# Mutating a nanobody against a ribonucleotide reductase activating protein

The nanobody covers two helices and their adjoining loops, a surface where hydrophobic side chains lie among polar and charged ones. The target is the anaerobic ribonucleoside-triphosphate reductase activating protein from a Bacteroidia bacterium. All structures and binding effects here are computed, not measured, and may be mistaken.

Target sequence: MLKYTSFEIVFQEVPDEVTLAFSISNCPHRCINCHSAYLRDDVGIELTQLVITKLLDKYSGEVSCVCFMGGDANKDDLFDMASFVKQIGLRTAWYSGDNNISDDKFLSVFDYIKVGEYIEKLGGLKQKTTNQRLYKITDMQLEDMTYKFWEHI

Starting nanobody: QVQLVESGGGLVQAGGSLRLSCAVSGRIFSNRVLGWFRQAPGKEREFVATIVWRSGYTLYADSVKGRFTISRDTAKNMVFLQMNSLKIEDTALYYCAVPLLLALVNPNDLDLVLYWGQGTQVTVSS

Co-folded model of the target and the binder:
């Protein structure tokens, strides 16, 4: 099952979206000097359709996108939850620690996917040296949108 | 505020068809849910069908699956219920409604409905 430790309304992590972002626990990755190492534990609250709909109702239609920050250890549950969000008419995003998109099925349920493990000397998405990439998916085709994080530097 | 005006009710013989309409006034957000509920004489109001405004995703009560079809016309701000193969037990006052998104998970929780229409009577005779 998916568990989350926190949620937040964010405006920059998914370009051009007002995003409800969940920090997903049980991260299987062991990146050196990870800023979110506490997410490696199996902690938090079960992420359900009930939780998502309740939070979306709270924000009265101001949210345009739901982002799953993690979920790599529970990809079948992630796929199911992303499918639900897409069915209710919101865009979907995934911040994965994998270096590649492992299965084409994820292109059918996500509008945005970030890939790339955290490598300290290369930095995260805000650093031009980053190995990480943010893709926008349209009709199963990937567009690299990573430059959007560098437009105001 | 959202205002809802139902029409299309009436008397019909068992096995017949009716189409209910609901005119929706006011702003409709893309993830807004609209739906139909009904109340038979002596019974509690119950869920019939919902549709998500933009996506067109639908949910039906088991008792009406395969016989009823919910649809919408986003250009005219209209929601419809096509009722086919009508049964005597379909006799009820039918309400257009705007529930919360949470109703997609808990459709029979009437406390999740934000706005109700006035209702339109459907009577199915043998």
């Amino acid at each position: 099952m998916l568990k989350y430790t926190s949620f937040e309304i964010v405006f920059q992590e998914v370009p051009d979206e007002v995003t409800l972002a969940f920090s997903i626990s049980n991260c299987p990755h062991r990146c050196i000097n990870c800023h979110s190492a506490y997410l490696r534990d199996d902690v938090g609250i079960e992420l359900t359709q009930l939780v998502i709909t309740k939070l979306l109702d709270k924000y009265s239609g101001e949210v345009s996108c739901v982002c799953f920050m993690g979920g790599d250890a529970n990809k079948d549950d992630l796929f199911d939850m992303a499918s639900f969000v897409k069915q209710i008419g919101l865009r979907t995003a995934w911040y994965s620690g994998d270096n590649n998109i492992s299965d084409d099925k994820f292109l059918s349920v996500f509008d945005y996917i970030k890939v790339g493990e955290y490598i300290e000397k290369l930095g995260g998405l805000k650093q031009k040296t980053t190995n990480q990439r943010l893709y926008k998916i349209t009709d199963m085709q990937l567009e690299d949108m990573t430059y959007k994080f560098w437009e105001h530097i | 505020q959202v205002q809802l005006v139902e029409s299309g009710g009436g008397l019909v013989q068992a096995g017949g068809s009716l189409r209910l309409s609901c005119a929706v006034s006011g702003r409709i957000f893309s993830n807004r849910v609209l739906g139909w509920f009904r109340q038979a004489p002596g019974k509690e109001r119950e869920f019939v069908a919902t549709i998500v405004w933009r996506s067109g995703y639908t949910l039906y009560a088991d008792s009406v699956k395969g016989r009823f079809t919910i649809s919408r016309d986003t250009a005219k701000n209209m929601v419809f219920l096509q009722m086919n193969s009508l049964k005597i037990e379909d006799t009820a006052l039918y309400y257009c409604a705007v529930p919360l998104l949470l109703a997609l998970v808990n459709p029979n929780d009437l406390d999740l409905v934000l706005y109700w229409g006035q209702g339109t009577q459907v009577t199915v005779s043998s």

Numbering runs sequentially along each chain, without an antibody scheme. Every mutation is in the binder, and each mutant is compared with the working design, the best one so far.

## L100K

Problem: The binder's Leu100, in CDR3, rests against the target's Asp57. What does lysine do here?

Solution: L100K is predicted to be neutral and is not kept. Lysine also packs on Asp57, so its long side chain probably substitutes for leucine, with no evident gain from the opposite charge.

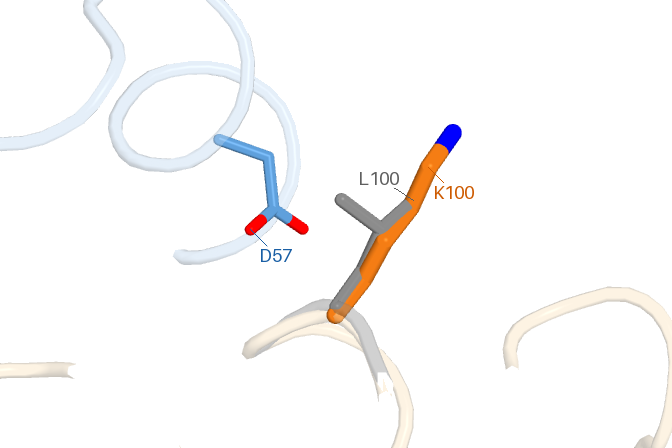
L100K beside the target's Asp57, with the old side chain gray, the new one orange and target residues blue. Throughout, dashed lines are the polar contacts of just the one model drawn; only those that persist from model to model count as bonds in the text.

## L100E

Problem: What if the same leucine, against the target's Asp57, becomes glutamate?

Solution: The mutant comes out behind in the prediction and is dropped. Packing gives way to two negative charges close together, which likely repel.

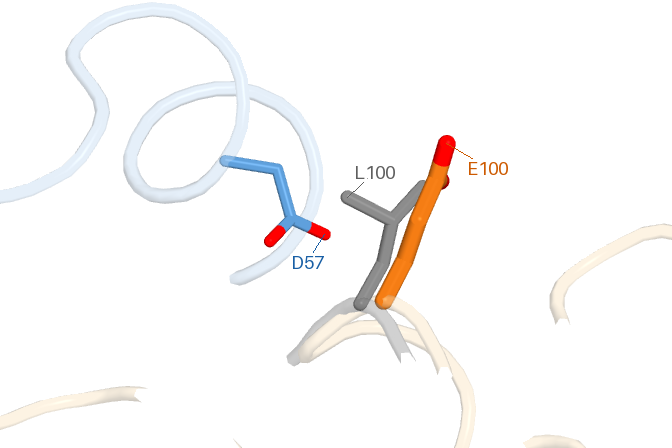
L100E near the target's Asp57.

## F29S+L101H

Problem: In CDR1, the binder's Phe29 grazes the target's Ser60. Its Leu101 packs on the target's Thr53 and Leu56, with a backbone hydrogen bond to Asp57. How do serine and histidine fare?

Solution: The pair is predicted to be strongly deleterious and is discarded. No reliable pose emerges. Polar histidine may suit leucine's hydrophobic site poorly, but this mutant alone cannot separate the mutations.

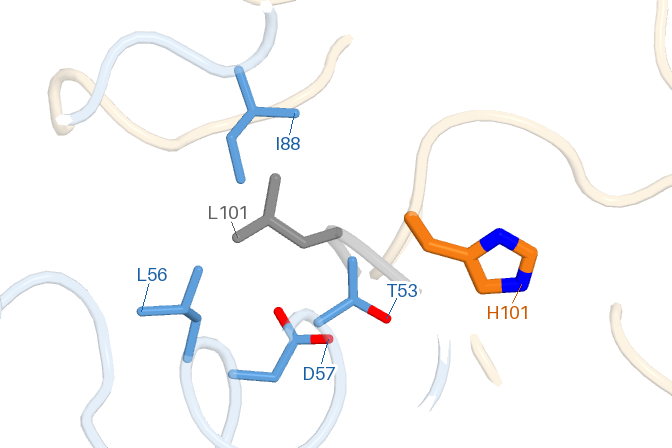
L101H laid onto the earlier design's pose, with the target's Thr53, Leu56, Asp57 and Ile88.

## F29S

Problem: What happens when only Phe29, at the edge of the target's Ser60, becomes serine?

Solution: The change is predicted to be harmless but is not adopted. Ser29 makes no lasting target contact, while the binder's Leu102 gains packing on the target's Lys54. This points to L101H as the main trouble in the preceding pair.

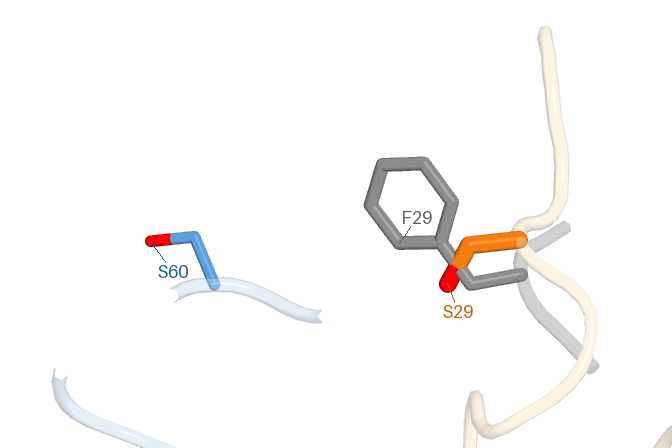
F29S near the target's Ser60.

## S55R

Problem: The binder's Ser55, in CDR2, hydrogen bonds to the backbone of the target's Gln87. What is the effect of arginine?

Solution: Arginine falls far behind in the prediction, so serine stays. The complex cannot be placed with confidence. A long, charged side chain may not fit where a small hydroxyl meets the target's backbone.

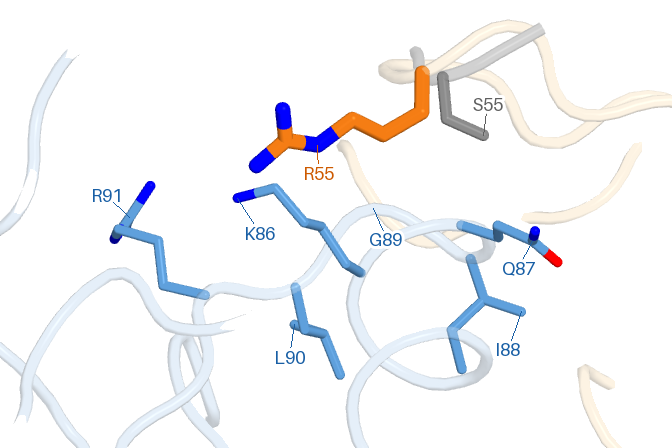
S55R with the target's stretch from Lys86 to Arg91.

## Y57Q+V105P

Problem: The binder's Tyr57 lies on the target's Gln87, and its Val105 on the target's Gln49 and Leu50. What follows from glutamine and proline?

Solution: Together they are predicted to be very harmful, and neither is kept. The pose becomes uncertain. Losing the aromatic ring or constraining CDR3 with proline could each be responsible.

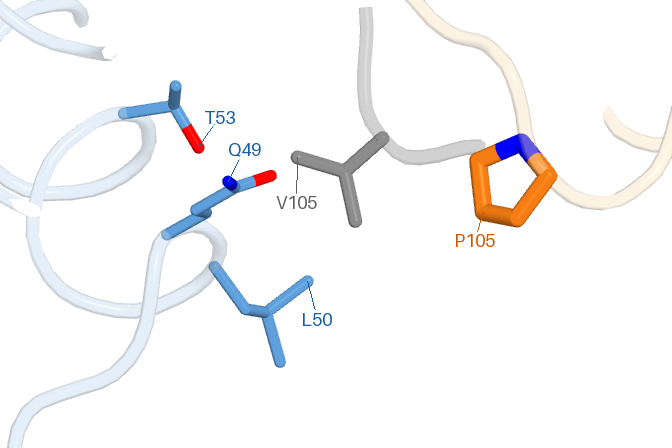
V105P laid onto the earlier design's pose, with the target's Gln49, Leu50 and Thr53.

## L102S

Problem: The binder's Leu102 packs on the target's Leu50 and Thr53, and its backbone hydrogen bonds to Asp57. How does serine compare?

Solution: L102S is predicted to be beneficial and enters the working design. Serine gives up Leu50, keeps the Thr53 contact and the backbone bond, and adds a side-chain hydrogen bond to Asp57. That bond plausibly outweighs the lost packing.

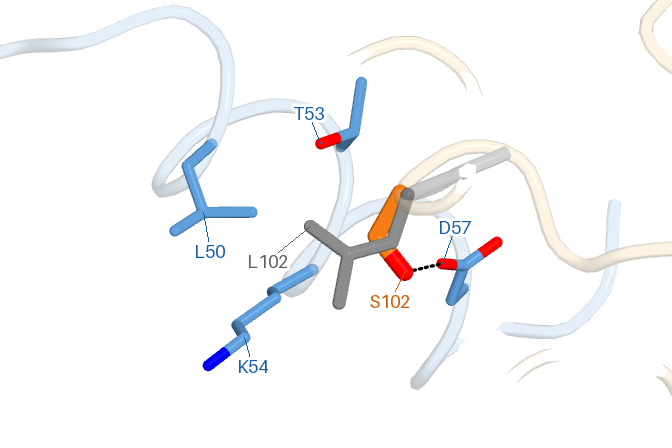
L102S among the target's Leu50, Thr53, Lys54 and Asp57.

## P99L

Problem: The binder's Pro99, in CDR3, has no steady contact with the target. Does leucine change anything?

Solution: The mutant comes out ahead in the prediction and is carried forward. Leu99 makes no steady contact either, but the binder's Ser102 trades packing on the target's Thr53 for hydrogen bonds to Thr53 and the Lys54 backbone. Removing proline may let the loop settle more favorably.

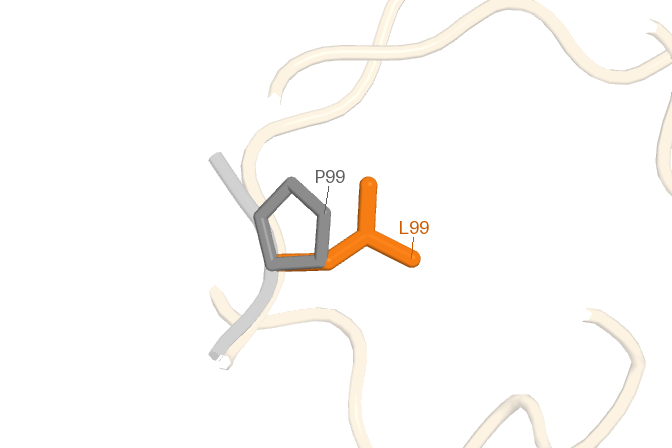
P99L, with no target residue close enough to be drawn.

## L101M+S102V

Problem: The binder's Leu101 now packs on the target's Thr53, Leu56 and Ile88, while its Ser102 hydrogen bonds to Thr53, Asp57 and the Lys54 backbone. What do methionine and valine bring?

Solution: This combination is predicted to be deleterious and is set aside. Met101 loses Leu56, and Val102 packs on Thr53 and Lys54 but has no hydroxyl for hydrogen bonding. Either loss could matter, although both backbone bonds to Asp57 survive.

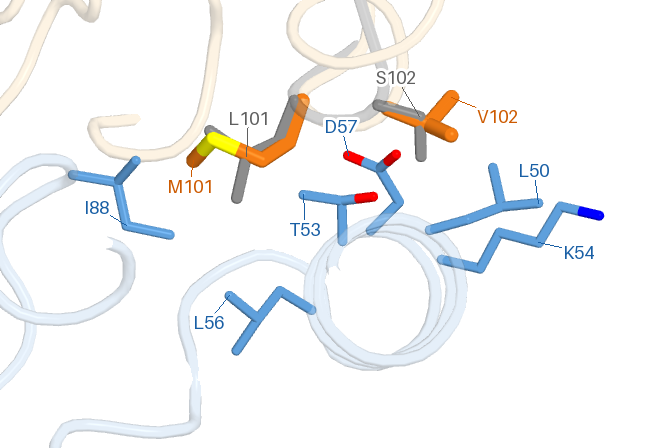
L101M+S102V with the target's Leu50, Thr53, Lys54, Leu56, Asp57 and Ile88.

## L100A

Problem: The binder's Leu100 still leans on the target's Asp57. How does alanine perform?

Solution: L100A is predicted to be harmful, so leucine remains. Alanine hardly reaches Asp57, and the binder's Ser102 loses its bonds to the target's Thr53 and Lys54, although the binder's Asn31 gains one to the target's Leu56 backbone. Since lysine is tolerated, a longer side chain may help seat the loop.

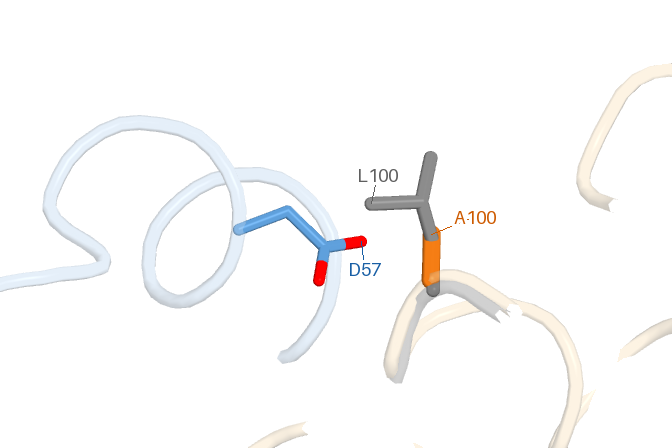
L100A beside the target's Asp57.

## S102Y

Problem: The binder's Ser102 hydrogen bonds to the target's Thr53, Asp57 and Lys54 backbone. What happens with tyrosine, which also has a hydroxyl?

Solution: The prediction puts tyrosine far behind, and it is rejected. It packs on Leu50, Thr53 and Lys54, but of the hydrogen bonds only the one from its own backbone to Asp57 remains. The ring probably holds the hydroxyl too far out to replace serine's.

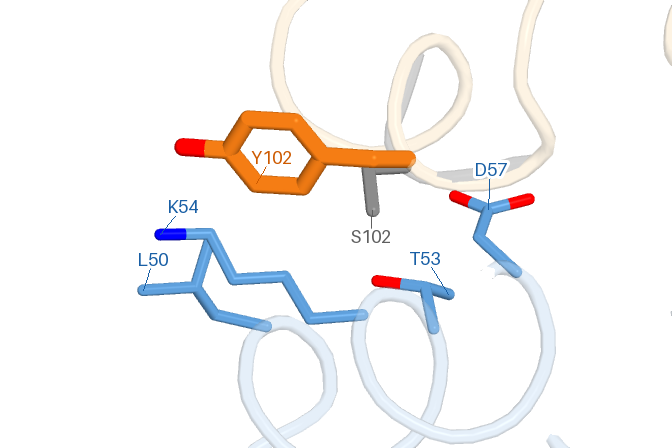
S102Y among the target's Leu50, Thr53, Lys54 and Asp57.

## S55T

Problem: What does threonine do in place of the binder's Ser55, which bonds to the backbone of the target's Gln87?

Solution: The swap is predicted to be neutral, leaving the working design unchanged. Threonine keeps the bond, and the binder's Leu104 gains packing on the target's Ile88. Either small hydroxyl side chain seems to serve.

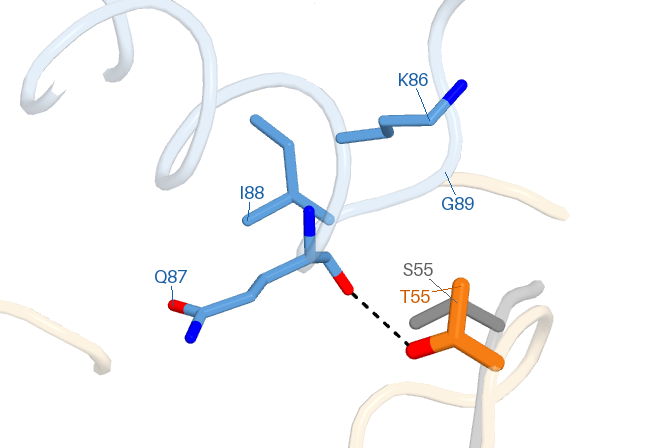
S55T with the target's Lys86, Gln87, Ile88 and Gly89.

## R32Y

Problem: The binder's Arg32, in CDR1, only brushes the target's Ser60. What is the effect of tyrosine?

Solution: R32Y comes out level in the prediction and is not taken up. Tyrosine has no steady target contact, suggesting that this position contributes little directly.

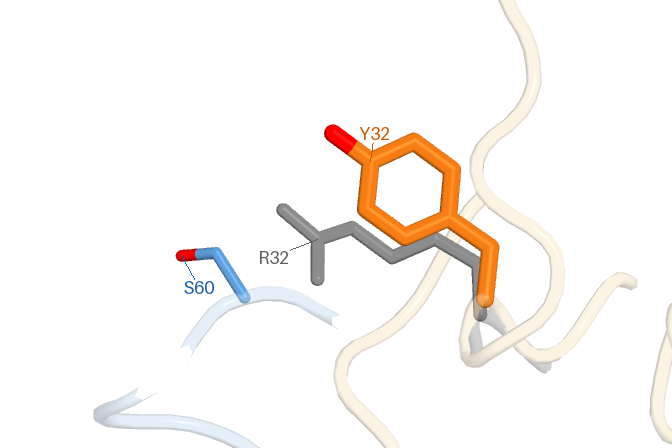
R32Y near the target's Ser60.

## S102E+N106L

Problem: The binder's Ser102 bonds to the target's Thr53, Lys54 and Asp57, while its Asn106 skims the target's Leu50. How do glutamate and leucine fare?

Solution: The pair is predicted to be harmful and is dropped. Leu106 packs on Leu50, but Glu102 loses serine's side-chain bonds and brings negative charge near Asp57. Glutamate is the likelier cause, though neither mutation is tested alone.

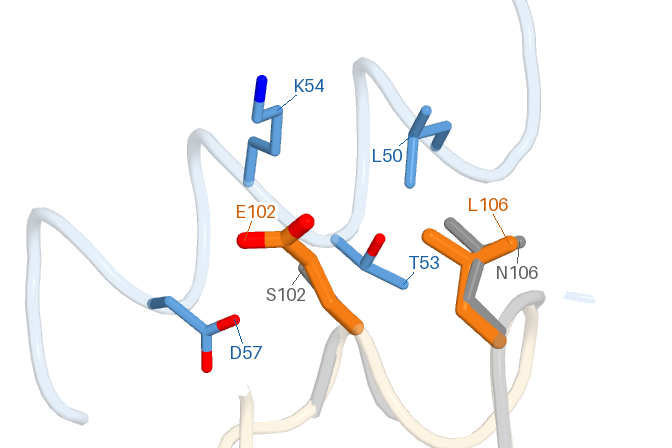
S102E+N106L with the target's Leu50, Thr53, Lys54 and Asp57.

## F29L+N106L

Problem: The binder's Phe29 now has no steady target contact, and its Asn106 lightly touches the target's Leu50. What if both become leucine?

Solution: The two are predicted to be helpful and join the working design. Leu29 just reaches the target's Ser60, while Leu106 packs on Leu50. That hydrophobic contact is a plausible reason, but Leu29 may also contribute.

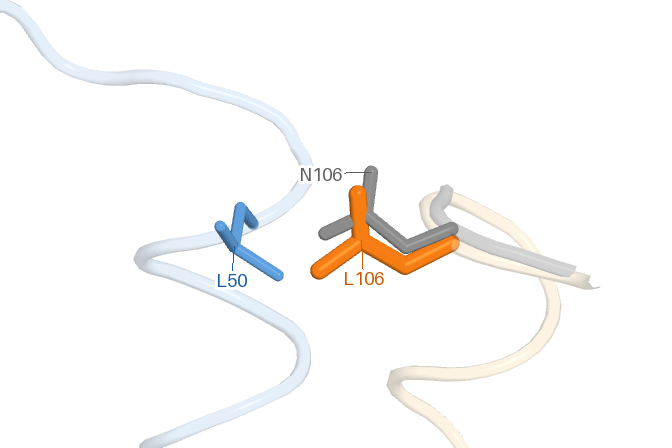
N106L beside the target's Leu50.

## S55Y+L104V

Problem: The binder's Ser55 now bonds to the backbone of the target's Gln87 and Ile88, and its Leu104 grazes Ile88. What do tyrosine and valine do?

Solution: This mutant comes out behind in the prediction and is not kept. Tyr55 packs on the target's Ile88 and Gly89, and Val104 on its Phe84 and Ile88. However, serine's hydrogen bonds disappear, as does the packing of the binder's Arg54 on Gly89. The lost bonds may outweigh the new packing, though L104V could share the cost.

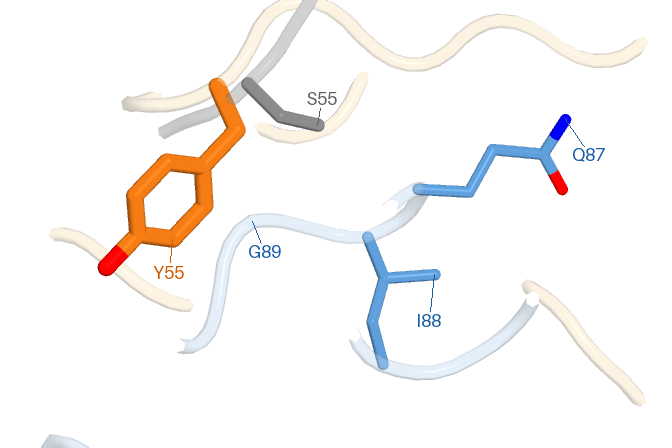
S55Y with the target's Gln87, Ile88 and Gly89.

## What this target wants from a binder

The best design carries F29L+P99L+L102S+N106L. It comes out far ahead of the starting nanobody in the prediction, with a confidently modelled interface.

Final nanobody: QVQLVESGGGLVQAGGSLRLSCAVSGRILSNRVLGWFRQAPGKEREFVATIVWRSGYTLYADSVKGRFTISRDTAKNMVFLQMNSLKIEDTALYYCAVLLLSALVLPNDLDLVLYWGQGTQVTVSS

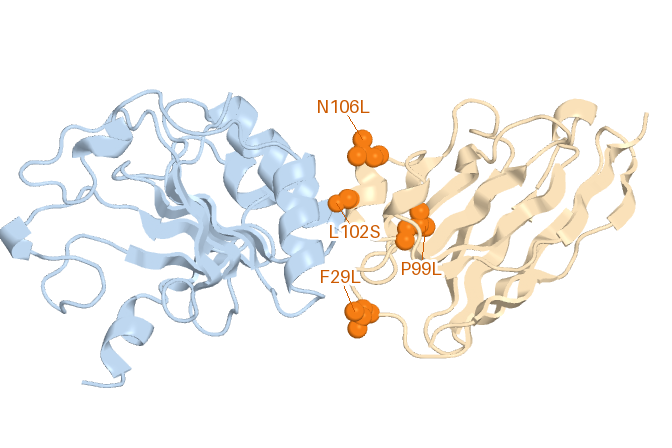
The final complex, with the target pale blue, the binder pale orange and side chains that differ from the start as orange spheres.

The predictions favor a CDR3 anchored on the target's Asp57 by backbone hydrogen bonds from binder positions 101 and 102. They favor leucine at 101, against the target's Thr53, Leu56 and Ile88, and serine at 102, whose hydroxyl bonds to the same helix. Position 100 does best with a long side chain such as leucine or lysine, and 99 does better with leucine than proline, apparently indirectly.

Around this anchor, the binder's Val105 and Leu106 cover the target's Leu50, and its Asn31 bonds to the target's Leu56 backbone. In CDR2, the predictions favor serine or threonine at 55, facing the backbone of the target's Gln87, with the binder's Tyr57 and Arg54 packing alongside. Binder positions 29 and 32 appear more forgiving.

The predictions disfavor negative charge near the target's Asp57, alanine at binder position 100, histidine at 101, and bulky side chains at 55 or 102, where added packing does not appear to repay lost hydrogen bonds.